Biochemist: What surface does this antibody Fv cover on its target, a putative pre-16S rRNA nuclease from the Patescibacteria group?

Target: MNILGIDYGTKNIGLAINNDTEIAFPFRSISAGENAVEEIKDVCDEEMIDEIVLGMPTKMNRSQGTLAEEIKEFAEKLKEEINLPLEFEDELLSSEMTKKMMEDYSGKYDKDAVEAAVILQTFLDKNV

Starting Fv: VH: QVQLQQSGAELVKPGASVKLSCKASGYNFTLYEIYWVKQRPGQGLEWIGEIDPDDGETNFNEKFKSKATLTVDKSSSTAYMQLSSLTSEDSAVYYCTRANRKFYWGQGTLVTVSA VL: DIQMTQSPASLSVSVGETVTITCRASENIKKWLAWYQQKQGKSPQLLVYAASKLLDGVPSRFSGSGSGTQYSLKINSLQSEDFGSYYCQHYLRGPWTFGGGTKLEIK

Structure prediction before any mutation:
Amino acid sequence: MNILGIDYGTKNIGLAINNDTEIAFPFRSISAGENAVEEIKDVCDEEMIDEIVLGMPTKMNRSQGTLAEEIKEFAEKLKEEINLPLEFEDELLSSEMTKKMMEDYSGKYDKDAVEAAVILQTFLDKNV
Amino acid sequence: QVQLQQSGAELVKPGASVKLSCKASGYNFTLYEIYWVKQRPGQGLEWIGEIDPDDGETNFNEKFKSKATLTVDKSSSTAYMQLSSLTSEDSAVYYCTRANRKFYWGQGTLVTVSA
Amino acid sequence: DIQMTQSPASLSVSVGETVTITCRASENIKKWLAWYQQKQGKSPQLLVYAASKLLDGVPSRFSGSGSGTQYSLKINSLQSEDFGSYYCQHYLRGPWTFGGGTKLEIK
Repeated sequence: MNILGIDYGTKNIGLAINNDTEIAFPFRSISAGENAVEEIKDVCDEEMIDEIVLGMPTKMNRSQGTLAEEIKEFAEKLKEEINLPLEFEDELLSSEMTKKMMEDYSGKYDKDAVEAAVILQTFLDKNV
Repeated sequence: QVQLQQSGAELVKPGASVKLSCKASGYNFTLYEIYWVKQRPGQGLEWIGEIDPDDGETNFNEKFKSKATLTVDKSSSTAYMQLSSLTSEDSAVYYCTRANRKFYWGQGTLVTVSA
Repeated sequence: DIQMTQSPASLSVSVGETVTITCRASENIKKWLAWYQQKQGKSPQLLVYAASKLLDGVPSRFSGSGSGTQYSLKINSLQSEDFGSYYCQHYLRGPWTFGGGTKLEIK
């Protein structure tokens, strides 16, 4: 099963893939904007993605609710344009896991792609 | 079908420059980095550098940083590598590849540096 | 830079034999390792990614294994079309480096 992990941000969106393994890999980041959904669709087609996992913030105070609403709106656009199952993954990321992945992938992948990989890895670990 | 079609063989003199091309098709060119690899006769594979076709940002193996220049033309889905100040050590087959888990390779371009 | 040490440098074997090629990384590469086959006069072709995943269309007689710093490619019941050169490559972080290669020749 090929799964795409997504770390949504207002400026940049991180992408990660698992390549039919239990191991998440950072893929790349893309710009948030009008082309983002189309580019994600292209990645889904090329990588033969079966399912999307989208990060959702764990702490939802009133000021952070705006980001959560943006993520939900983004998810609806993805569901509309990309006919694939979509699951939310809680973005409560282990600081130890994030730090270790940043060390492992430094020099190749930016923070957004690595954070997408942490999201996807968290999802994969729950379903092992 | 993903394809990387490389330019034809080059015979060049020492001190000259050469520009190699790699035309991509069958996928969204801007979403996948292009890498360049050197292979001298009877020797192994060396990474030269990489280019992100989206913004043109490059990263190089330090050994090749002053030797190679990488560019792209988005409108033609073509990546280029220019090799400068050629010597006999630059005589090799040069490959372009598309990054990520399914590395697609061009057929290679033979560069021969001869006086 | 992460160094990849591949062994052996060459093998002379007969059809039907089983061979094992090894790669050692200078640090833990987290199974971010690929194996390539290169036939004479051709570009390298991916066989294995993520240390153990076979690319679609690669015969099941090929298998990859390993973790941390030690990885292997095994070819069971070697066929005549399997002769050529084999390379490992890590892709954990830049620069991505290759093993020195293994030339597999018919005995």

Structural biologist: It covers an acidic helix bearing Glu39, Asp42, Glu46 and Glu47, a strand with Phe25, Phe27 and Arg28, and a stretch from Asp104 to Tyr109. Numbering is sequential along each chain, including VH and VL. All structures and binding effects here are computed, not measured.

Biochemist: What happens with VH asparagine 28 to threonine and VH glutamate 50 to isoleucine?

Structural biologist: Predicted affinity falls sharply. VH Asn28, in CDR-H1, loses its hydrogen bond to target Asp42. In CDR-H2, isoleucine cannot keep the salt bridge to target Lys108 and meets target Asn61 in a different pose. Either mutation could be responsible.

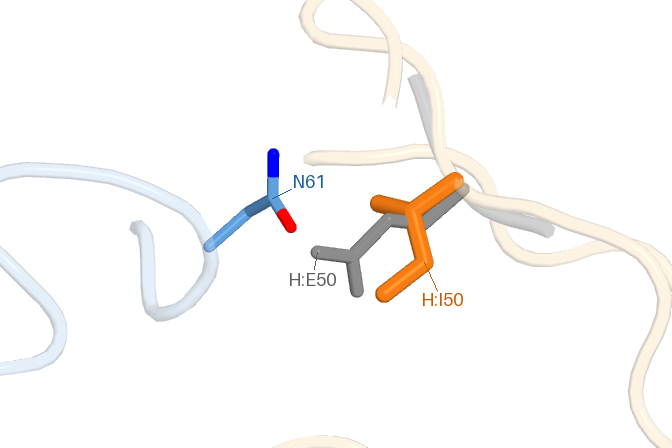
VH glutamate 50 to isoleucine, overlaid near target Asn61, with the old side chain gray, the new orange and the target blue. The close-ups each come from a single predicted structure, whose polar contacts are dashed; only those that persist from model to model count as bonds in the text.

Biochemist: And VH arginine 98 to asparagine, VH tyrosine 104 to lysine and VL tryptophan 96 to tyrosine?

Structural biologist: Predicted affinity is much lower, and no reliable pose emerges. The original aromatics only graze the target, but VH Arg98 in CDR-H3 pairs with target Glu46. Removing that charge is a plausible cause.

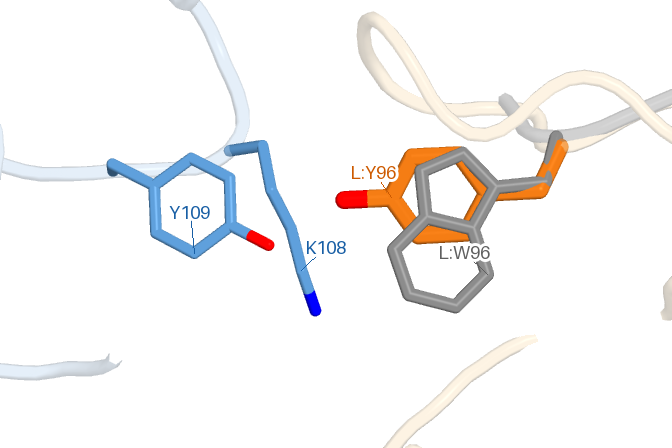
VL tryptophan 96 to tyrosine, overlaid near target Lys108 and Tyr109.

Biochemist: What about VH threonine 30 to glutamate alone?

Structural biologist: Predicted affinity falls steeply. This CDR-H1 threonine lies at the fringe, by target Arg28 and Glu39, where a longer, acidic side chain may fit poorly. The pose shifts, its backbone bonds to target Lys59, and CDR-H3 loses packing on target Phe27 and Asn19.

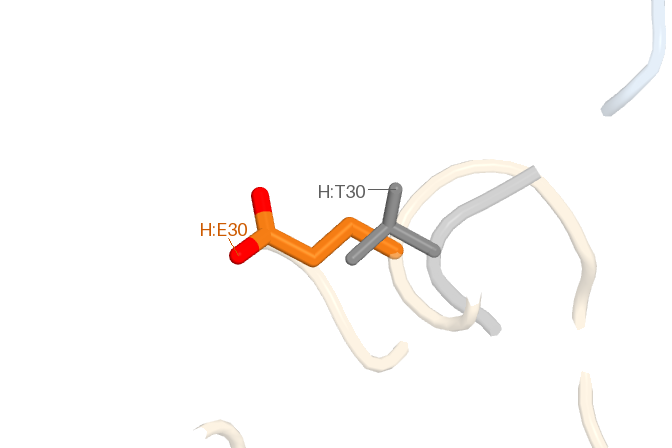
VH threonine 30 to glutamate, overlaid, with no target residue near enough to draw.

Biochemist: How does VH asparagine 28 to histidine fare?

Structural biologist: Predicted affinity is lower. The ring still rests against target Asp42 but lacks the asparagine's hydrogen bond, suggesting that touching this carboxylate is not enough.

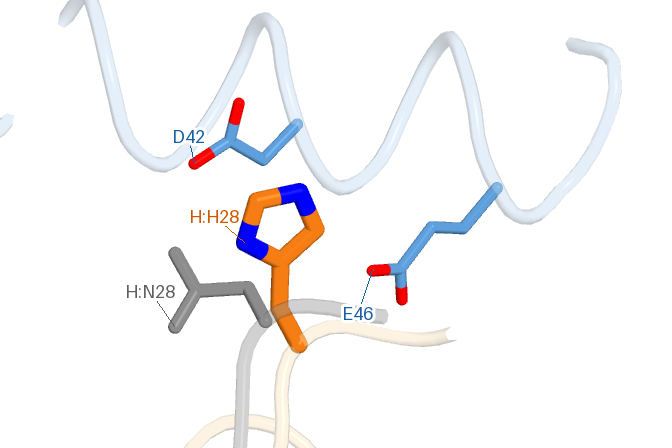
VH asparagine 28 to histidine, with target Asp42 and Glu46.

Biochemist: Take VH leucine 31 to isoleucine with VH tyrosine 35 to leucine.

Structural biologist: There is a large fall in predicted affinity, with no trustworthy pose. In the parent sequence's CDR-H1, Leu31 packs against target Glu39 and its backbone bonds to target Arg28, while Tyr35 bonds to target Lys108. Isoleucine branches nearer the backbone and leucine has no hydroxyl, so either could disturb the fit.

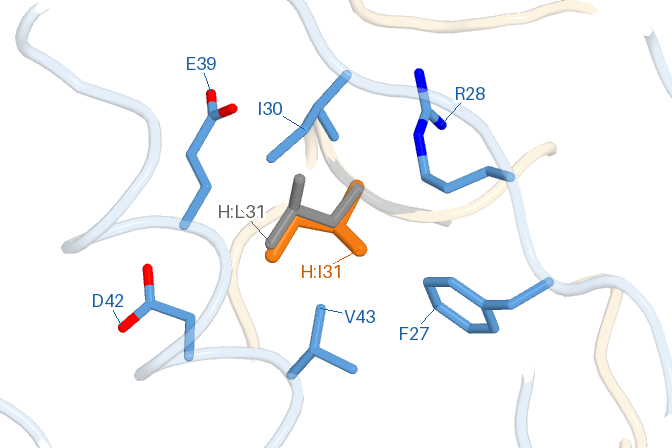
VH leucine 31 to isoleucine, overlaid near target Arg28, Glu39 and Val43.

Biochemist: What of VH leucine 31 to histidine, VH aspartate 54 to glycine and VL tryptophan 96 to arginine?

Structural biologist: Predicted affinity is far lower, and the pose is uncertain. VH Asp54 in CDR-H2 and VL Trp96 in CDR-L3 only brush target Arg28 and Lys108, respectively. VH Leu31 may be hard to replace, though neither design isolates it.

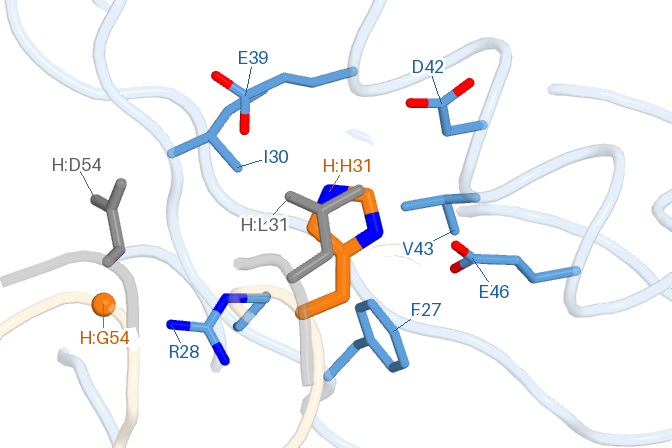
VH leucine 31 to histidine and aspartate 54 to glycine, with target Arg28 and Glu39.

Biochemist: And VH threonine 30 to tryptophan?

Structural biologist: Predicted affinity falls. The indole merely skims target Arg28, and the distant VL Lys53 loses its salt bridge to target Asp20. Local contacts don't explain this, although both replacements here are larger than threonine.

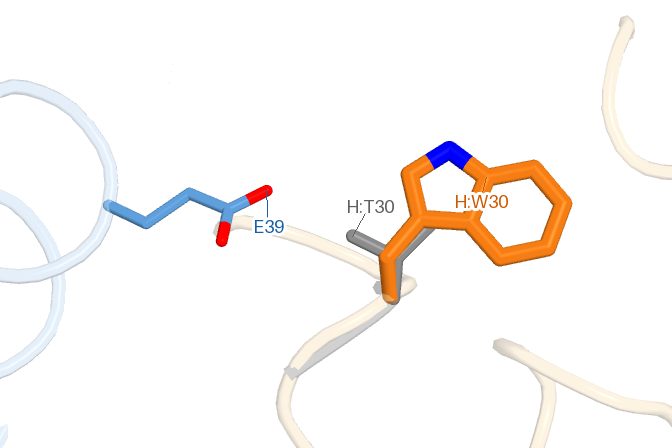
VH threonine 30 to tryptophan, with target Glu39.

Biochemist: What comes of VH arginine 101 to proline with VL lysine 31 to tyrosine?

Structural biologist: Predicted affinity rises, and this design becomes the parent sequence. In CDR-H3, proline gives up the arginine's salt bridge and hydrogen bond to target Glu47 but nestles against Ile17, Asn19, Phe27 and Glu47. Neighbouring VH Asn100 trades target Phe27 for a hydrogen bond to Tyr109. In CDR-L1, tyrosine packs on target Ile23, which lysine hardly reaches. Both rings cover nonpolar surface, so either may help.

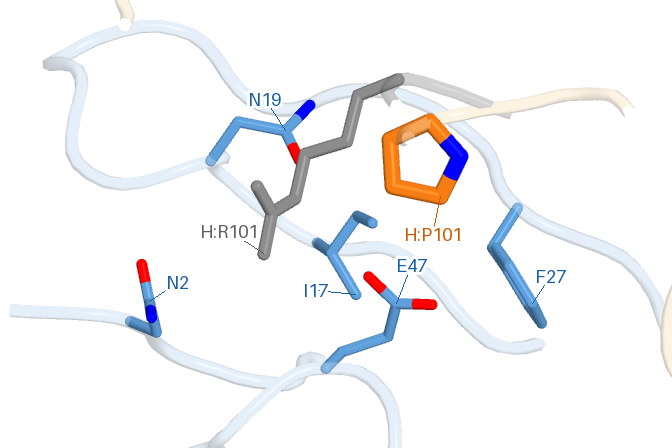
VH arginine 101 to proline, with target Ile17, Asn19, Phe27 and Glu47.

Biochemist: How about VH tyrosine 32 to lysine and VH proline 101 to aspartate?

Structural biologist: Predicted affinity falls a long way, leaving no dependable pose. VH Tyr32, in CDR-H1, lies against target Phe27, Glu46 and Glu47 and hydrogen-bonds to Glu47. The mutations replace two packed rings with charges, and aspartate would probably repel Glu47.

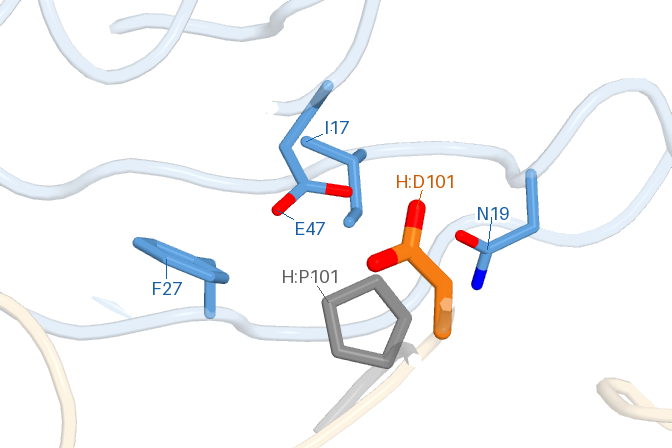
VH proline 101 to aspartate, overlaid near target Ile17, Phe27 and Glu47.

Biochemist: Consider VH lysine 102 to arginine, VL leucine 92 to isoleucine and VL glycine 94 to phenylalanine.

Structural biologist: Predicted affinity is higher, and all three join the parent sequence. Where the CDR-H3 lysine makes only glancing contact, arginine's broad guanidinium bridges target Glu46 and Glu47 and bonds to the Glu46 backbone. In CDR-L3, isoleucine keeps leucine's contact with target Tyr105, and phenylalanine adds packing on target Lys108. The credit cannot be divided.

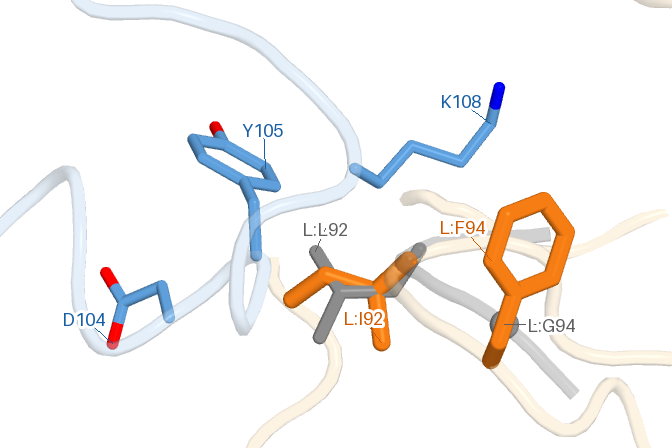
VL leucine 92 to isoleucine and glycine 94 to phenylalanine, with target Asp104, Tyr105 and Lys108.

Biochemist: What do VH asparagine 100 to glycine and VL tyrosine 31 to phenylalanine do?

Structural biologist: Predicted affinity is about the same, so the parent sequence stays. Phenylalanine covers target Ile23 and Phe25 as tyrosine does, suggesting the ring matters more than the hydroxyl. Glycine drops the bond to target Tyr109, and VH Glu33 and Glu50 release target Lys108, with little net effect.

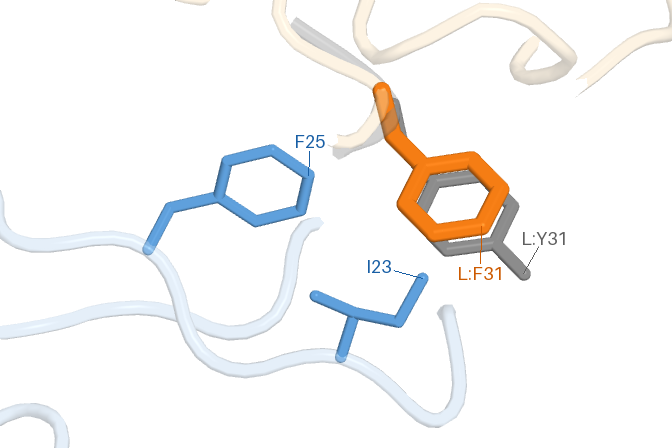
VL tyrosine 31 to phenylalanine, with target Ile23 and Phe25.

Biochemist: And VH asparagine 28 to arginine with VH asparagine 100 to glutamine?

Structural biologist: Predicted affinity hardly moves, and neither is kept. Arginine replaces the hydrogen bond to target Asp42 with salt bridges to Glu38, Glu39 and Asp42, while glutamine preserves the bond to target Tyr109. Exposed charge pairs may gain little over contact with water, and VH Glu33 also loses target Lys108.

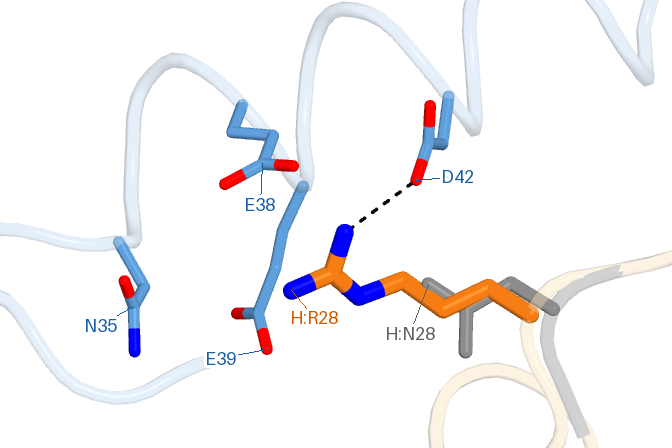
VH asparagine 28 to arginine, with target Glu38, Glu39 and Asp42.

Biochemist: What about VH glutamate 33 to methionine and VL tyrosine 49 to phenylalanine?

Structural biologist: This pair has lower predicted affinity. Methionine, in CDR-H1, loses the salt bridge to target Lys108 and finds no steady partner. At framework position 49, phenylalanine scarcely reaches target Asn19, where tyrosine packs. VH Arg102 also loses its bridge to target Glu46, and VL Trp32 slips off target Pro26 and Tyr109, so the cost may be indirect.

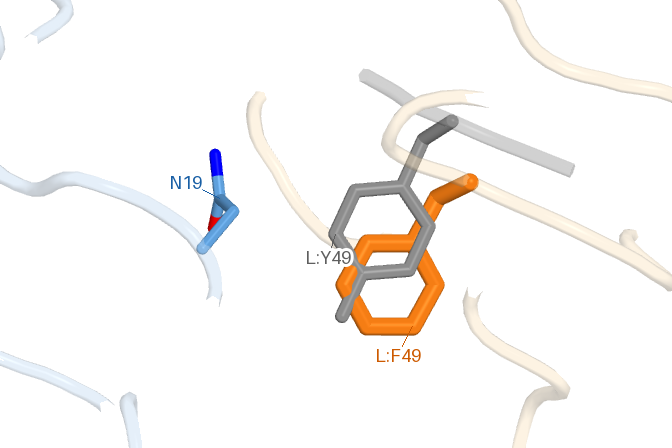
VL tyrosine 49 to phenylalanine, with target Asn19.

Biochemist: How does VL tryptophan 96 to leucine do alone?

Structural biologist: Predicted affinity rises, and leucine enters the parent sequence. The tryptophan has no steady target contact and leucine only brushes target Lys108, but the surroundings rearrange. Lys108 trades its salt bridges with VH Glu33 and Glu50 for hydrogen bonds to VH Asn100 and the VL Tyr91 backbone, while Glu33 pairs with target Arg28. A smaller, nonaromatic side chain may let Lys108 settle better.

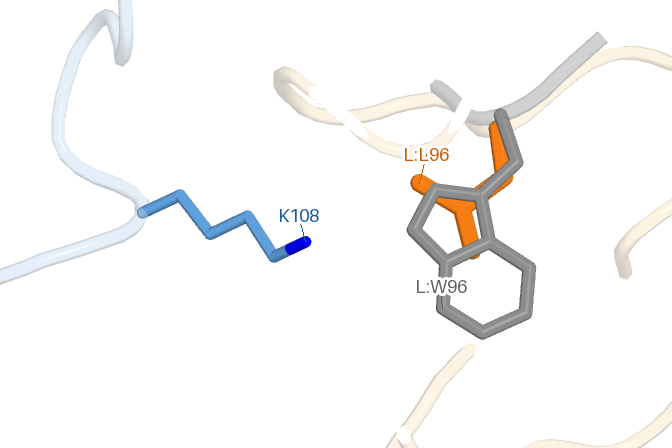
VL tryptophan 96 to leucine, with target Lys108.

Biochemist: And VH arginine 102 to glutamine with VL tyrosine 49 to arginine?

Structural biologist: Predicted affinity is lower. Neutral glutamine forfeits the bridges to target Glu46 and Glu47. The new VL arginine pairs with Glu47 but abandons target Asn19, and the VH Glu33 bridge to target Arg28 and VH Asn100 bond to target Lys108 disappear. Relocating the charge apparently does not compensate.

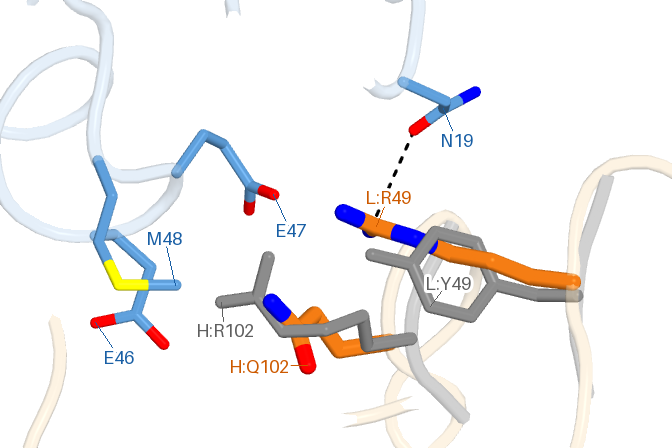
VH arginine 102 to glutamine and VL tyrosine 49 to arginine, with target Asn19, Glu46 and Glu47.

Biochemist: What happens with VH asparagine 28 to aspartate and VL tyrosine 91 to valine?

Structural biologist: Predicted affinity falls heavily. The pose shifts, and neither new residue holds the target. Aspartate likely repels target Asp42, to which asparagine donates a hydrogen bond, and the CDR-L3 backbone bond to target Lys108 is lost. Either mutation may contribute.

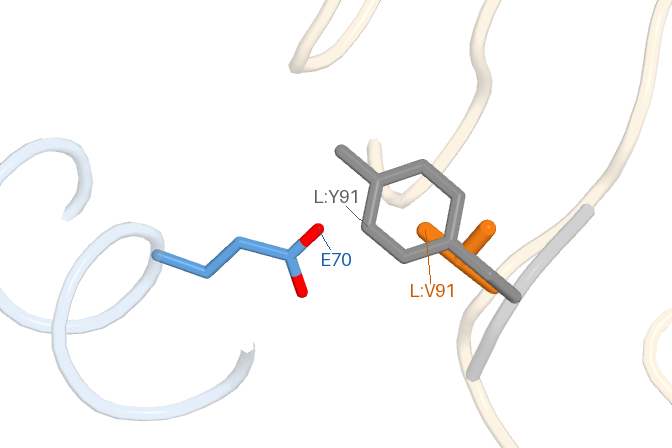
VL tyrosine 91 to valine, overlaid near target Glu70.

Biochemist: Which design comes out best overall?

Structural biologist: The one carrying VH Pro101 and Arg102 with VL Tyr31, Ile92, Phe94 and Leu96. Its predicted affinity is far higher than the starting design's, and its interface is modelled with confidence.

Final Fv: VH: QVQLQQSGAELVKPGASVKLSCKASGYNFTLYEIYWVKQRPGQGLEWIGEIDPDDGETNFNEKFKSKATLTVDKSSSTAYMQLSSLTSEDSAVYYCTRANPRFYWGQGTLVTVSA VL: DIQMTQSPASLSVSVGETVTITCRASENIKYWLAWYQQKQGKSPQLLVYAASKLLDGVPSRFSGSGSGTQYSLKINSLQSEDFGSYYCQHYIRFPLTFGGGTKLEIK

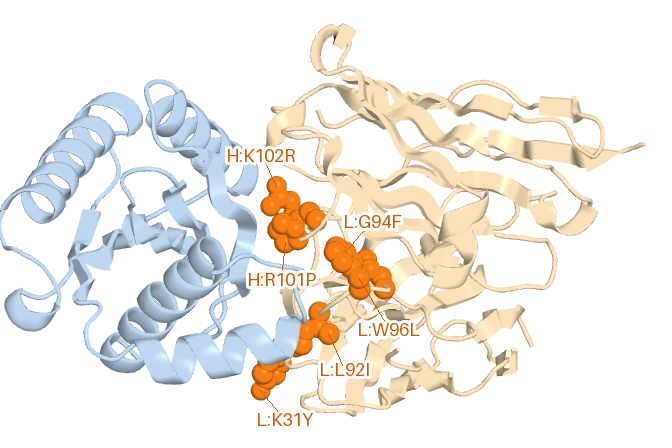
The final complex, with the target pale blue, the binder pale orange and the changed side chains as orange spheres.

Biochemist: So what does this target want from a binder?

Structural biologist: Along its acidic helix, the predictions favor arginines at VH 98 and 102, tyrosine at VH 32, and a side chain at VH 28 that bonds to target Asp42. Target Arg28 is met by VH Glu33, Asp52 and the Leu31 backbone.

On the nonpolar patches they favor rings: VH Pro101 against target Ile17 and Phe27, an aromatic at VL 31 over target Ile23 and Phe25, and VL Trp32 against target Phe25, Tyr105 and Tyr109. Around target Lys108, they favor leucine at VL 96, with packing from VL Phe94 and hydrogen bonds in place of salt bridges.

Many of these preferences rest on combined mutations. With that caution, the predictions argue against enlarging VH Thr30, replacing VH Leu31 or VL Tyr49, putting acids beside the target's carboxylates, or assuming that more salt bridges mean higher affinity.